# Fitting a nanobody to lumazine synthase

How can a binder cover greasy side chains while satisfying the polar backbone beside them? This site on bacterial 6,7-dimethyl-8-ribityllumazine synthase mixes aromatic and aliphatic groups with exposed loops and acidic residues. All structures and effects here come from a prediction model, and real binding may differ.

Target sequence: MIETFEGDHNAKGLRFGVVVSRFNDFITSNLLTGALEGFKESGVEETDLKILKVPGAFEIPQAAKKLCSTESFDAIVCLGAVIRGDTPHFDYICAETSRGIGQVGLDFNIPVLFGVLTTENLEQAVARSGSGSSNKGREAALAAVEMATMYKKL

Starting nanobody: QVQLVESGGGVVQPGRSLRLSCAASGSISSISMVGWYRQAPGKQRELVASIDIGSGTLNYADSVKGRFTISRDNSKNTMYLQMNSLKPEDTAVYYCYAITKVPHSYGVNKYRKYWGQGTQVTVSS

Co-folded model of the target and the binder:
Amino acid sequence: MIETFEGDHNAKGLRFGVVVSRFNDFITSNLLTGALEGFKESGVEETDLKILKVPGAFEIPQAAKKLCSTESFDAIVCLGAVIRGDTPHFDYICAETSRGIGQVGLDFNIPVLFGVLTTENLEQAVARSGSGSSNKGREAALAAVEMATMYKKL
Amino acid sequence: QVQLVESGGGVVQPGRSLRLSCAASGSISSISMVGWYRQAPGKQRELVASIDIGSGTLNYADSVKGRFTISRDNSKNTMYLQMNSLKPEDTAVYYCYAITKVPHSYGVNKYRKYWGQGTQVTVSS
């Protein structure tokens, strides 16, 4: 049998950070609600959560880095909503946000989850920030639990 | 700013129909999406139906497909929700909402959501 390690859904005693941007805040607040529900379902207590709010998606990677530099977390979840507008600004914001979030996870060797919506229109963003399993914030939180618990087994 | 006023709620028996209205006023030219949410006692708000203004796409929660119809009357700036074959589980406060595009969003779009005050729908014998 191949030695195999999988995460689970029991994150009691594990500590998570959340970085959430305010830009398009009614969407990002729904993502945050979904993430908090995912953490609660996994046994994470409120005292084991820390939330940083930032102005926009471009600030997410630097805030995530700050968290990783100053405190010990089992995983970080990044939440934001970038919706394409009429100039290339969208592409630069999405590219740097995605690249920076990935880099923080590699640099600090902890899971950093990408729950930032990068959509072509409002309809797509609303669809991905609804209740239940369609909420990408909830998905990111559950992935953070899976990654953190798998790492603990290594 | 957008103001939204719902009307048409009430108490009805199972199997009957109601039509909700939502009149919009204020900065209505910036509206990008409109729709209805509902909140049953002890539950979170859930999407019922929506219209994307630009594409014309309609969206419905699975629980209401085939029974509810969302529509607009552009001449009156009014949105409607026709609710047929009502069930006790449709009992909730129904909120209309509008999502507006905020001016001067440089290369990314910014939106703001507005809610009505809500109208009660009760389905019981």

Residues are numbered sequentially along each chain. Every edit is in the binder, and each mutant is built from and compared with the incumbent, the best design so far.

## CDR3 along the target's loops

What do p.Ser105Arg, p.Tyr106Leu and p.Tyr111Leu do together? Ser105 has no steady partner and Tyr106 grazes the target's Thr87 and His89. Tyr111 rests against target Phe26, Ile83 and Leu122, its backbone hydrogen-bonded to Asn24.

The modelled interaction gets much weaker, and the binder cannot be placed reliably. Losing the well-seated Tyr111 ring is a plausible cause.

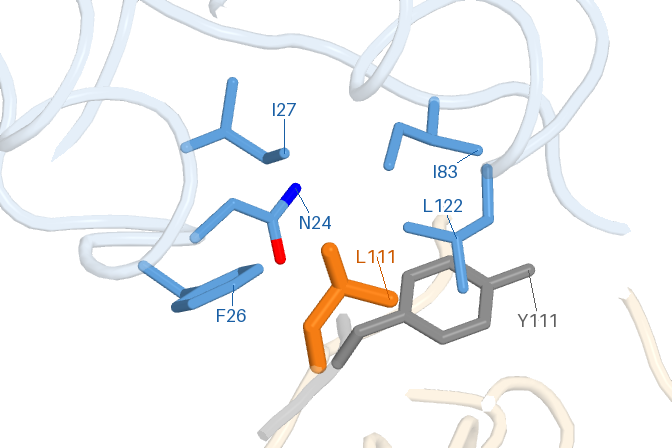
The p.Tyr111Leu edit near target Phe26, Ile83 and Leu122, with the old side chain gray, the new one orange and target residues blue. In every panel, a dashed line is a polar contact in that particular model; some don't hold up in repeat predictions, and the text doesn't count them.

How about p.Ile99Gln, p.Asn109Gly and p.Tyr111Arg? Ile99, like Tyr111, meets the target's Phe26 and Leu122. Asn109 lies against target Ile83 and hydrogen-bonds to Asn24, Ile83 and Arg84.

The predicted effect is strongly negative, with no dependable pose. Polar replacements at 99 and 111 probably suit this greasy patch poorly.

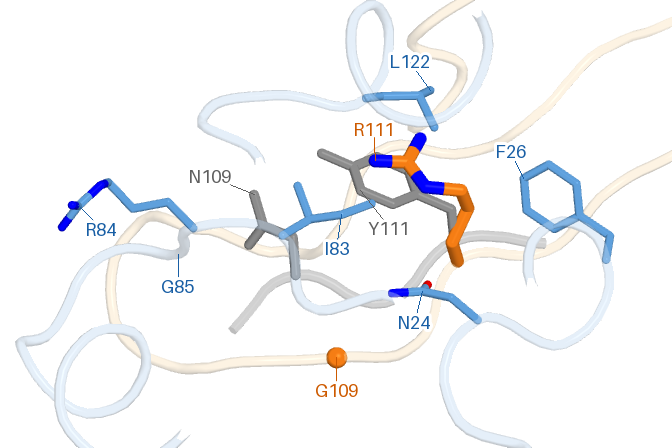
The p.Tyr111Arg and p.Asn109Gly edits, laid onto the earlier design's pose, near target Asn24, Phe26 and Ile83.

What follows from p.Ile99Val, beside target Phe26 and Leu122, with p.Asn109Thr, beside target Ile83 and Arg84?

This mutant is far inferior by the score. Both new residues keep their predecessors' partners, so the contacts do not explain the drop.

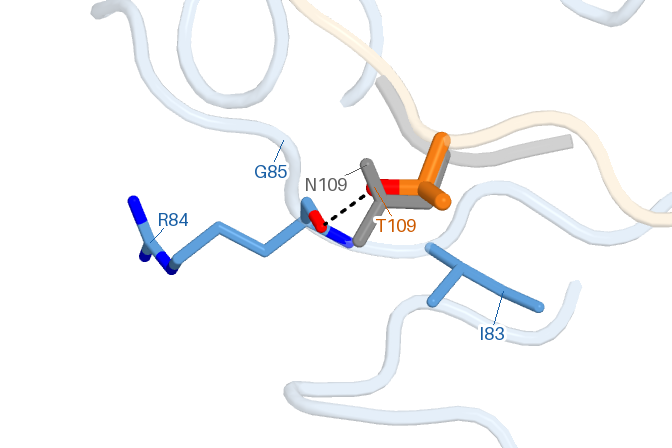
The p.Asn109Thr edit beside target Ile83, Arg84 and Gly85.

Where do p.Ser105Met, p.Tyr111Leu and p.Arg112Val lead? Ser105 is free, Tyr111 covers target Phe26, Ile83 and Leu122, and Arg112 only brushes Phe26.

The set is predicted to be highly deleterious, leaving the binding position uncertain. Leu111 has now accompanied this result twice, which casts suspicion on it without isolating it.

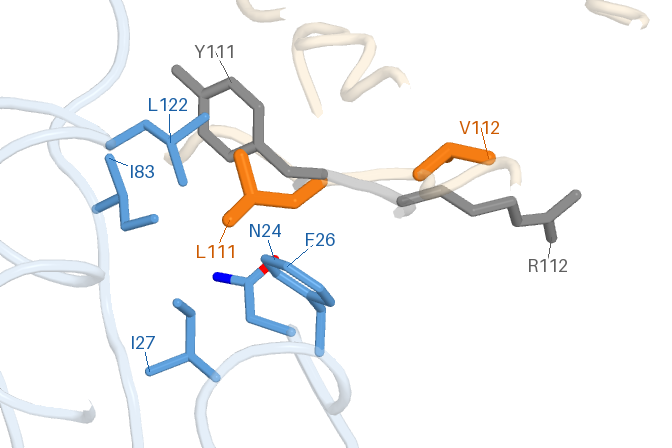
The p.Tyr111Leu and p.Arg112Val edits near target Phe26, Ile83 and Leu122.

And p.Ser32Ile, p.Gly107Arg and p.Arg112Leu? Ser32 in CDR1 skims target Leu122, Gly107 forms a backbone hydrogen bond with target Gly85, and Arg112 skims Phe26.

The modelled interaction weakens sharply, and no trustworthy pose emerges. Glycine allows close approach and unusual backbone angles, either of which arginine might prevent.

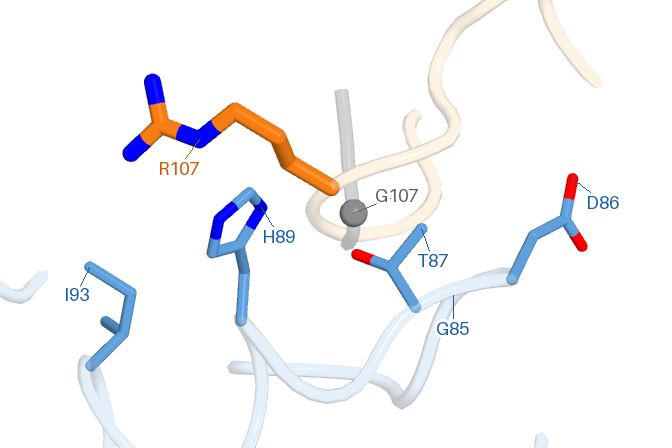
The p.Gly107Arg edit beside target Gly85, Asp86 and Thr87.

## CDR2 and the hydrophobic patches

What comes of p.Asp52Glu, p.Ser105Asn and p.Val108Lys? Asp52 sits near the like-charged target Glu123, Ser105 is unengaged, and Val108 nestles among target Phe23, Val82, His89 and Phe90.

The predicted effect is negative. Glu52 preserves the charge conflict and Asn105 finds no partner. Lys108 trades target Phe90 for Ile93 and brings a charge into largely nonpolar surroundings, a likely cost.

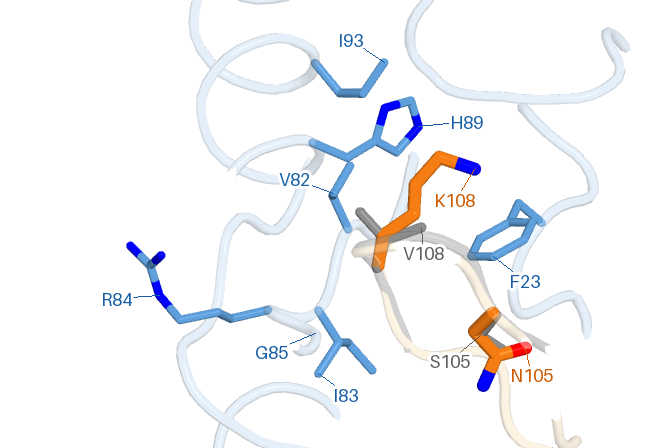
The p.Val108Lys and p.Ser105Asn edits, with target Phe23, Val82, His89 and Ile93.

How do p.Asp52Phe and p.Thr57Ser fare, when both original residues face the target's Glu123?

The pair is predicted to be neutral, so the incumbent stays. Phe52 lies against target Leu122, Glu123 and Val126, while binder Ser55 and Ser57 hydrogen-bond to Glu123. Binder Met33 loses Glu123, however, and framework Gln44 loses its hydrogen bond to target Glu37, so gains and losses may cancel.

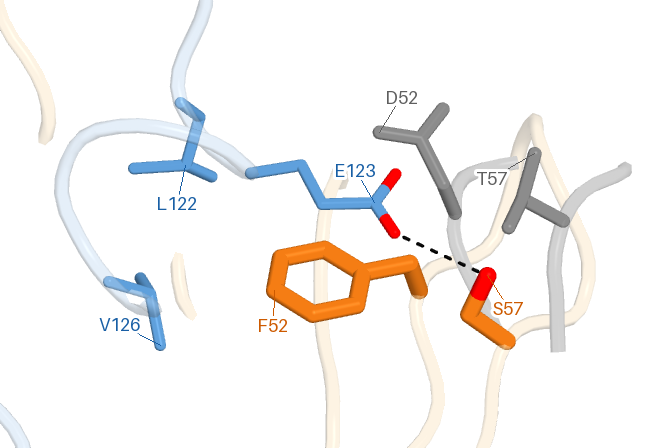
The p.Asp52Phe and p.Thr57Ser edits facing target Leu122, Glu123 and Val126.

What about p.Ser55Tyr with p.Ile99Val? Ser55 just reaches target Glu123, and Ile99 leans on target Phe26 and Leu122.

By the score, the mutant is greatly inferior. Tyr55 merely grazes target Asn121, and Val99 keeps the same partners. Both Val99 mutants do badly, suggesting that isoleucine's extra carbon helps fill this patch.

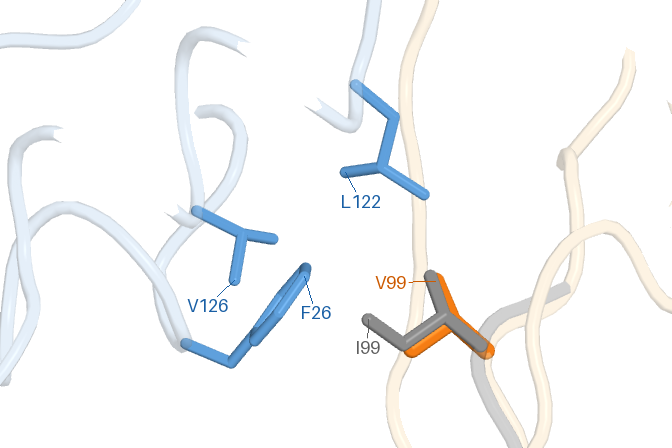
The p.Ile99Val edit near target Phe26, Leu122 and Val126.

How does the interface take p.Val108Ile, p.Tyr111Val and p.Lys113Tyr? Val108 occupies the pocket around target Phe23 and His89, Tyr111 spans target Phe26, Ile83 and Leu122, and Lys113 rests on Phe26.

The modelled interaction gets weaker. Ile108 loses His89, and Val111 gives up Phe26 and Ile83 while settling against target Asn24. Tyr113 retains Phe26, but the thinner packing elsewhere may account for the decline.

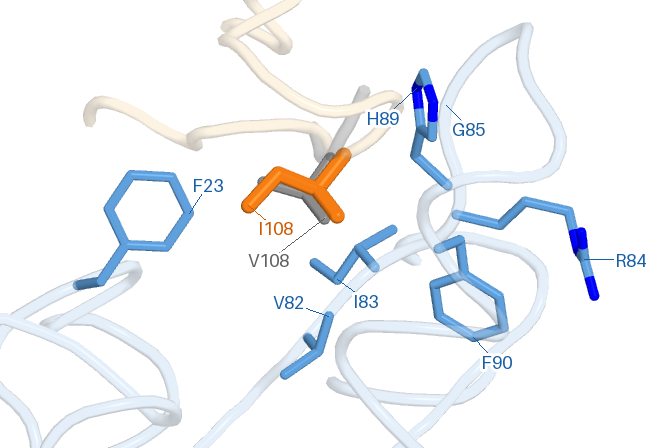
The p.Val108Ile edit among target Phe23, Val82, His89 and Phe90.

## The CDR3 tip and its neighbours

What happens with p.Thr57Ser, p.His104Asp and p.Asn109Gly? Thr57 touches target Glu123, His104 has no regular partner, and Asn109 engages target Asn24, Ile83 and Arg84.

The predicted effect is positive, and this mutant becomes the incumbent. Gly109 gives up the Ile83 packing and the Arg84 bond but keeps its backbone bonds to Asn24 and Ile83. Binder Gly107 now bonds to target Asp86, and binder Asp52 presses against Glu123. Ser57 and Asp104 lightly touch Glu123 and target Phe23, respectively. Glycine may let the loop settle differently, though no edit is tested alone.

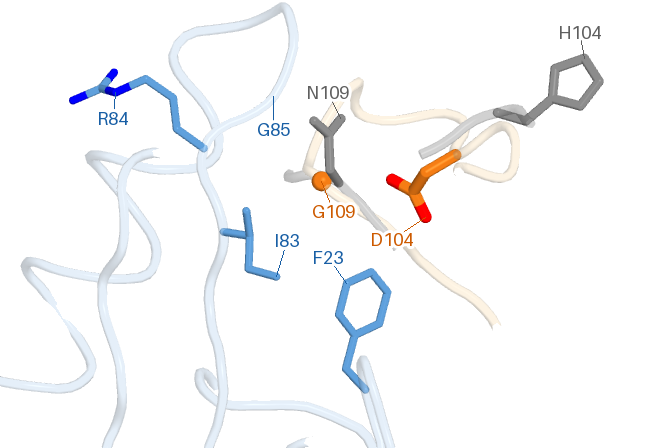
The p.Asn109Gly and p.His104Asp edits near target Phe23, Ile83 and Arg84.

What do p.Met33Gln, p.Val108Leu and p.Arg112Glu bring? Met33 covers target Leu122, Glu123 and Val126, Val108 now meets target Phe23 and His89, and Arg112 brushes Phe26.

The modelled interaction gets stronger, and all three edits carry forward. Leu108 adds target Phe90, and binder Asp104 settles onto Phe23. Gln33 and Glu112 make only glancing contact, so leucine's longer nonpolar reach is a plausible contributor.

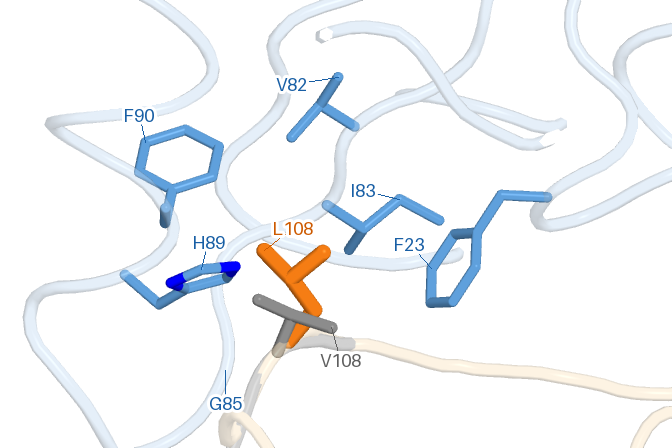
The p.Val108Leu edit among target Phe23, His89 and Phe90.

What is the effect of p.Leu108Gln, p.Gly109Ser and p.Glu112Ile? Leu108 touches target Phe23, His89 and Phe90, Gly109 bonds to target Asn24 and Ile83, and Glu112 skims Phe26.

They are predicted to be deleterious. Gln108 swaps Phe90 for target Val82, Ser109 regains the Ile83 packing and Arg84 bond, and Ile112 stays peripheral. Binder Gly107 returns from Asp86 to Gly85, while binder Asp104 and Tyr106 lose their holds on Phe23 and Thr87. A polar group in the pocket and a shifted loop may both cost.

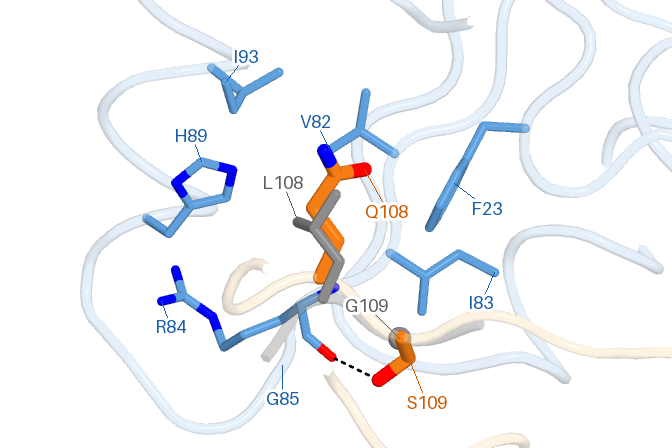
The p.Leu108Gln and p.Gly109Ser edits near target Phe23, Val82, Ile83 and His89.

## The Phe26 patch and the Glu123 helix

How do p.Asp52Tyr, p.Gly107Asn and p.Lys113Trp play out? Asp52 abuts target Glu123, Gly107 bonds to the backbone of target Asp86, and Lys113 lies on target Phe26.

The predicted effect is heavily negative. Tyr52 still meets Glu123, Asn107 adds target Thr87, Trp113 adds target Ile27 and Val126, and binder Trp115 reaches Phe26. Yet binder Ile99 loses Phe26, and the hydrogen bonds that binder Ser55 and Ser57 make to Glu123 in the incumbent disappear. The added bulk seems to displace existing contacts.

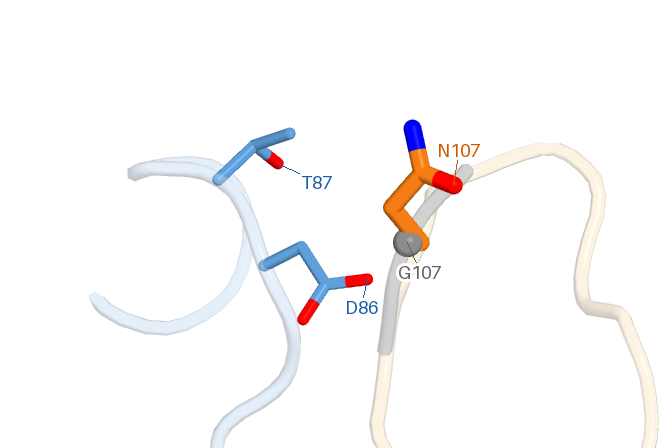
The p.Gly107Asn edit beside target Asp86 and Thr87.

What about p.Gly109Phe, p.Tyr111His and p.Glu112Lys? Gly109 bonds to target Asn24 and Ile83, Tyr111 covers target Phe26, Ile83 and Leu122, and Glu112 grazes Phe26.

The modelled interaction becomes far weaker. His111 and Lys112 keep the same partners, but Phe109 loses its backbone bonds and lies on target Arg84, Gly85 and Asp86. Binder residues 52, 55 and 57 also lose their grip on Glu123. The large ring at 109 probably pushes the loop out of place.

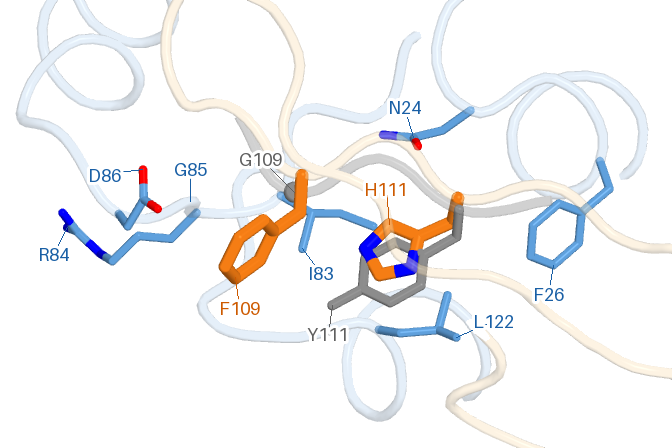
The p.Tyr111His and p.Gly109Phe edits near target Phe26, Ile83, Arg84 and Asp86.

Where does p.Asp52Phe with p.Tyr97Ser leave the design? Asp52 presses against the like-charged target Glu123, and Tyr97 makes no lasting target contact.

This mutant is superior by the score and takes over as incumbent. Phe52 covers target Leu122, Glu123 and Val126, while Ser97 stays clear. Replacing a repelling charge with a nonpolar ring plausibly helps. The earlier Phe52 mutant was neutral, though, so the benefit may depend on the intervening edits or on Ser97.

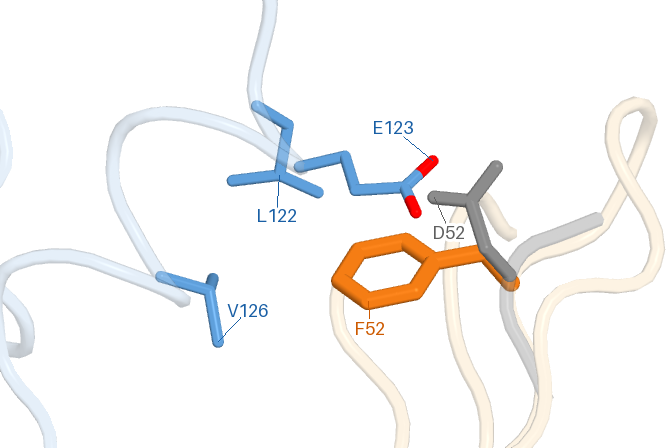
The p.Asp52Phe edit against target Leu122, Glu123 and Val126.

What do p.Tyr106Leu, p.Lys110Met and p.Tyr111Val do? Tyr106 touches target His89 and bonds through its backbone to Thr87, Lys110 lies on target Phe23, and Tyr111 covers target Phe26, Ile83 and Leu122.

The combination is predicted to be deleterious and is not kept. All those partners remain, and Val111 adds packing on target Asn24, so the contacts offer no clear explanation. Smaller side chains may cover the same residues less fully.

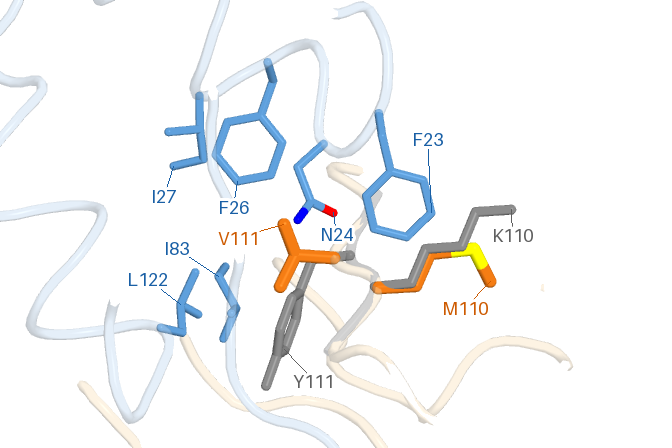
The p.Tyr111Val and p.Lys110Met edits near target Phe23, Phe26, Ile83 and Leu122.

## The whole interface

The best design carries p.Met33Gln, p.Asp52Phe, p.Thr57Ser, p.Tyr97Ser, p.His104Asp, p.Val108Leu, p.Asn109Gly and p.Arg112Glu. It is far superior to the start by the score, and its interface is predicted with confidence.

Final nanobody: QVQLVESGGGVVQPGRSLRLSCAASGSISSISQVGWYRQAPGKQRELVASIFIGSGSLNYADSVKGRFTISRDNSKNTMYLQMNSLKPEDTAVYYCSAITKVPDSYGLGKYEKYWGQGTQVTVSS

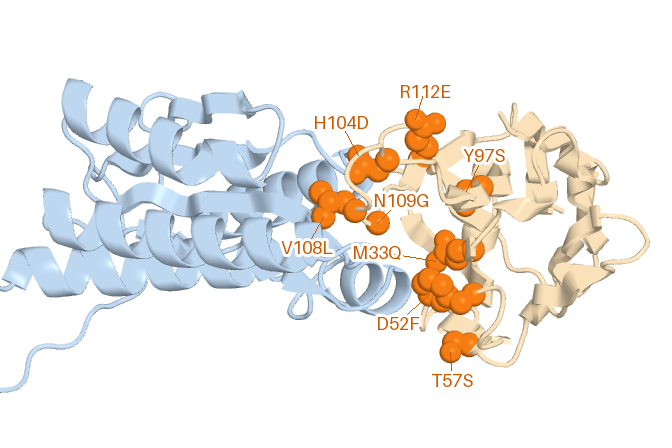
The final complex, with the target pale blue, the binder pale orange and side chains that differ from the start as orange spheres.

What does this target want from a binder? The predictions favor well-fitted nonpolar side chains on its greasy patches: binder Ile99 and Tyr111 against target Phe26 and Leu122, and binder Leu108 among target Phe23, His89 and Phe90. Binder Asp104, Lys110 and Lys113 help cover the edges of Phe23 and Phe26.

Along the target's loops, the predictions favor backbone hydrogen bonds, from binder Tyr106, Gly107, Gly109 and Tyr111 to target Thr87, Asp86, Ile83 and Asn24, with glycine at 107 and 109. At the helix bearing target Glu123, they favor binder Phe52 for packing and binder Ser55 and Ser57 as hydrogen-bond partners.

They disfavor replacing Tyr111, shortening Ile99, placing polar or charged groups at 108, and adding bulk at 107, 109 or 113. Because the edits always come in groups, these preferences are inferences, best supported where several mutants agree.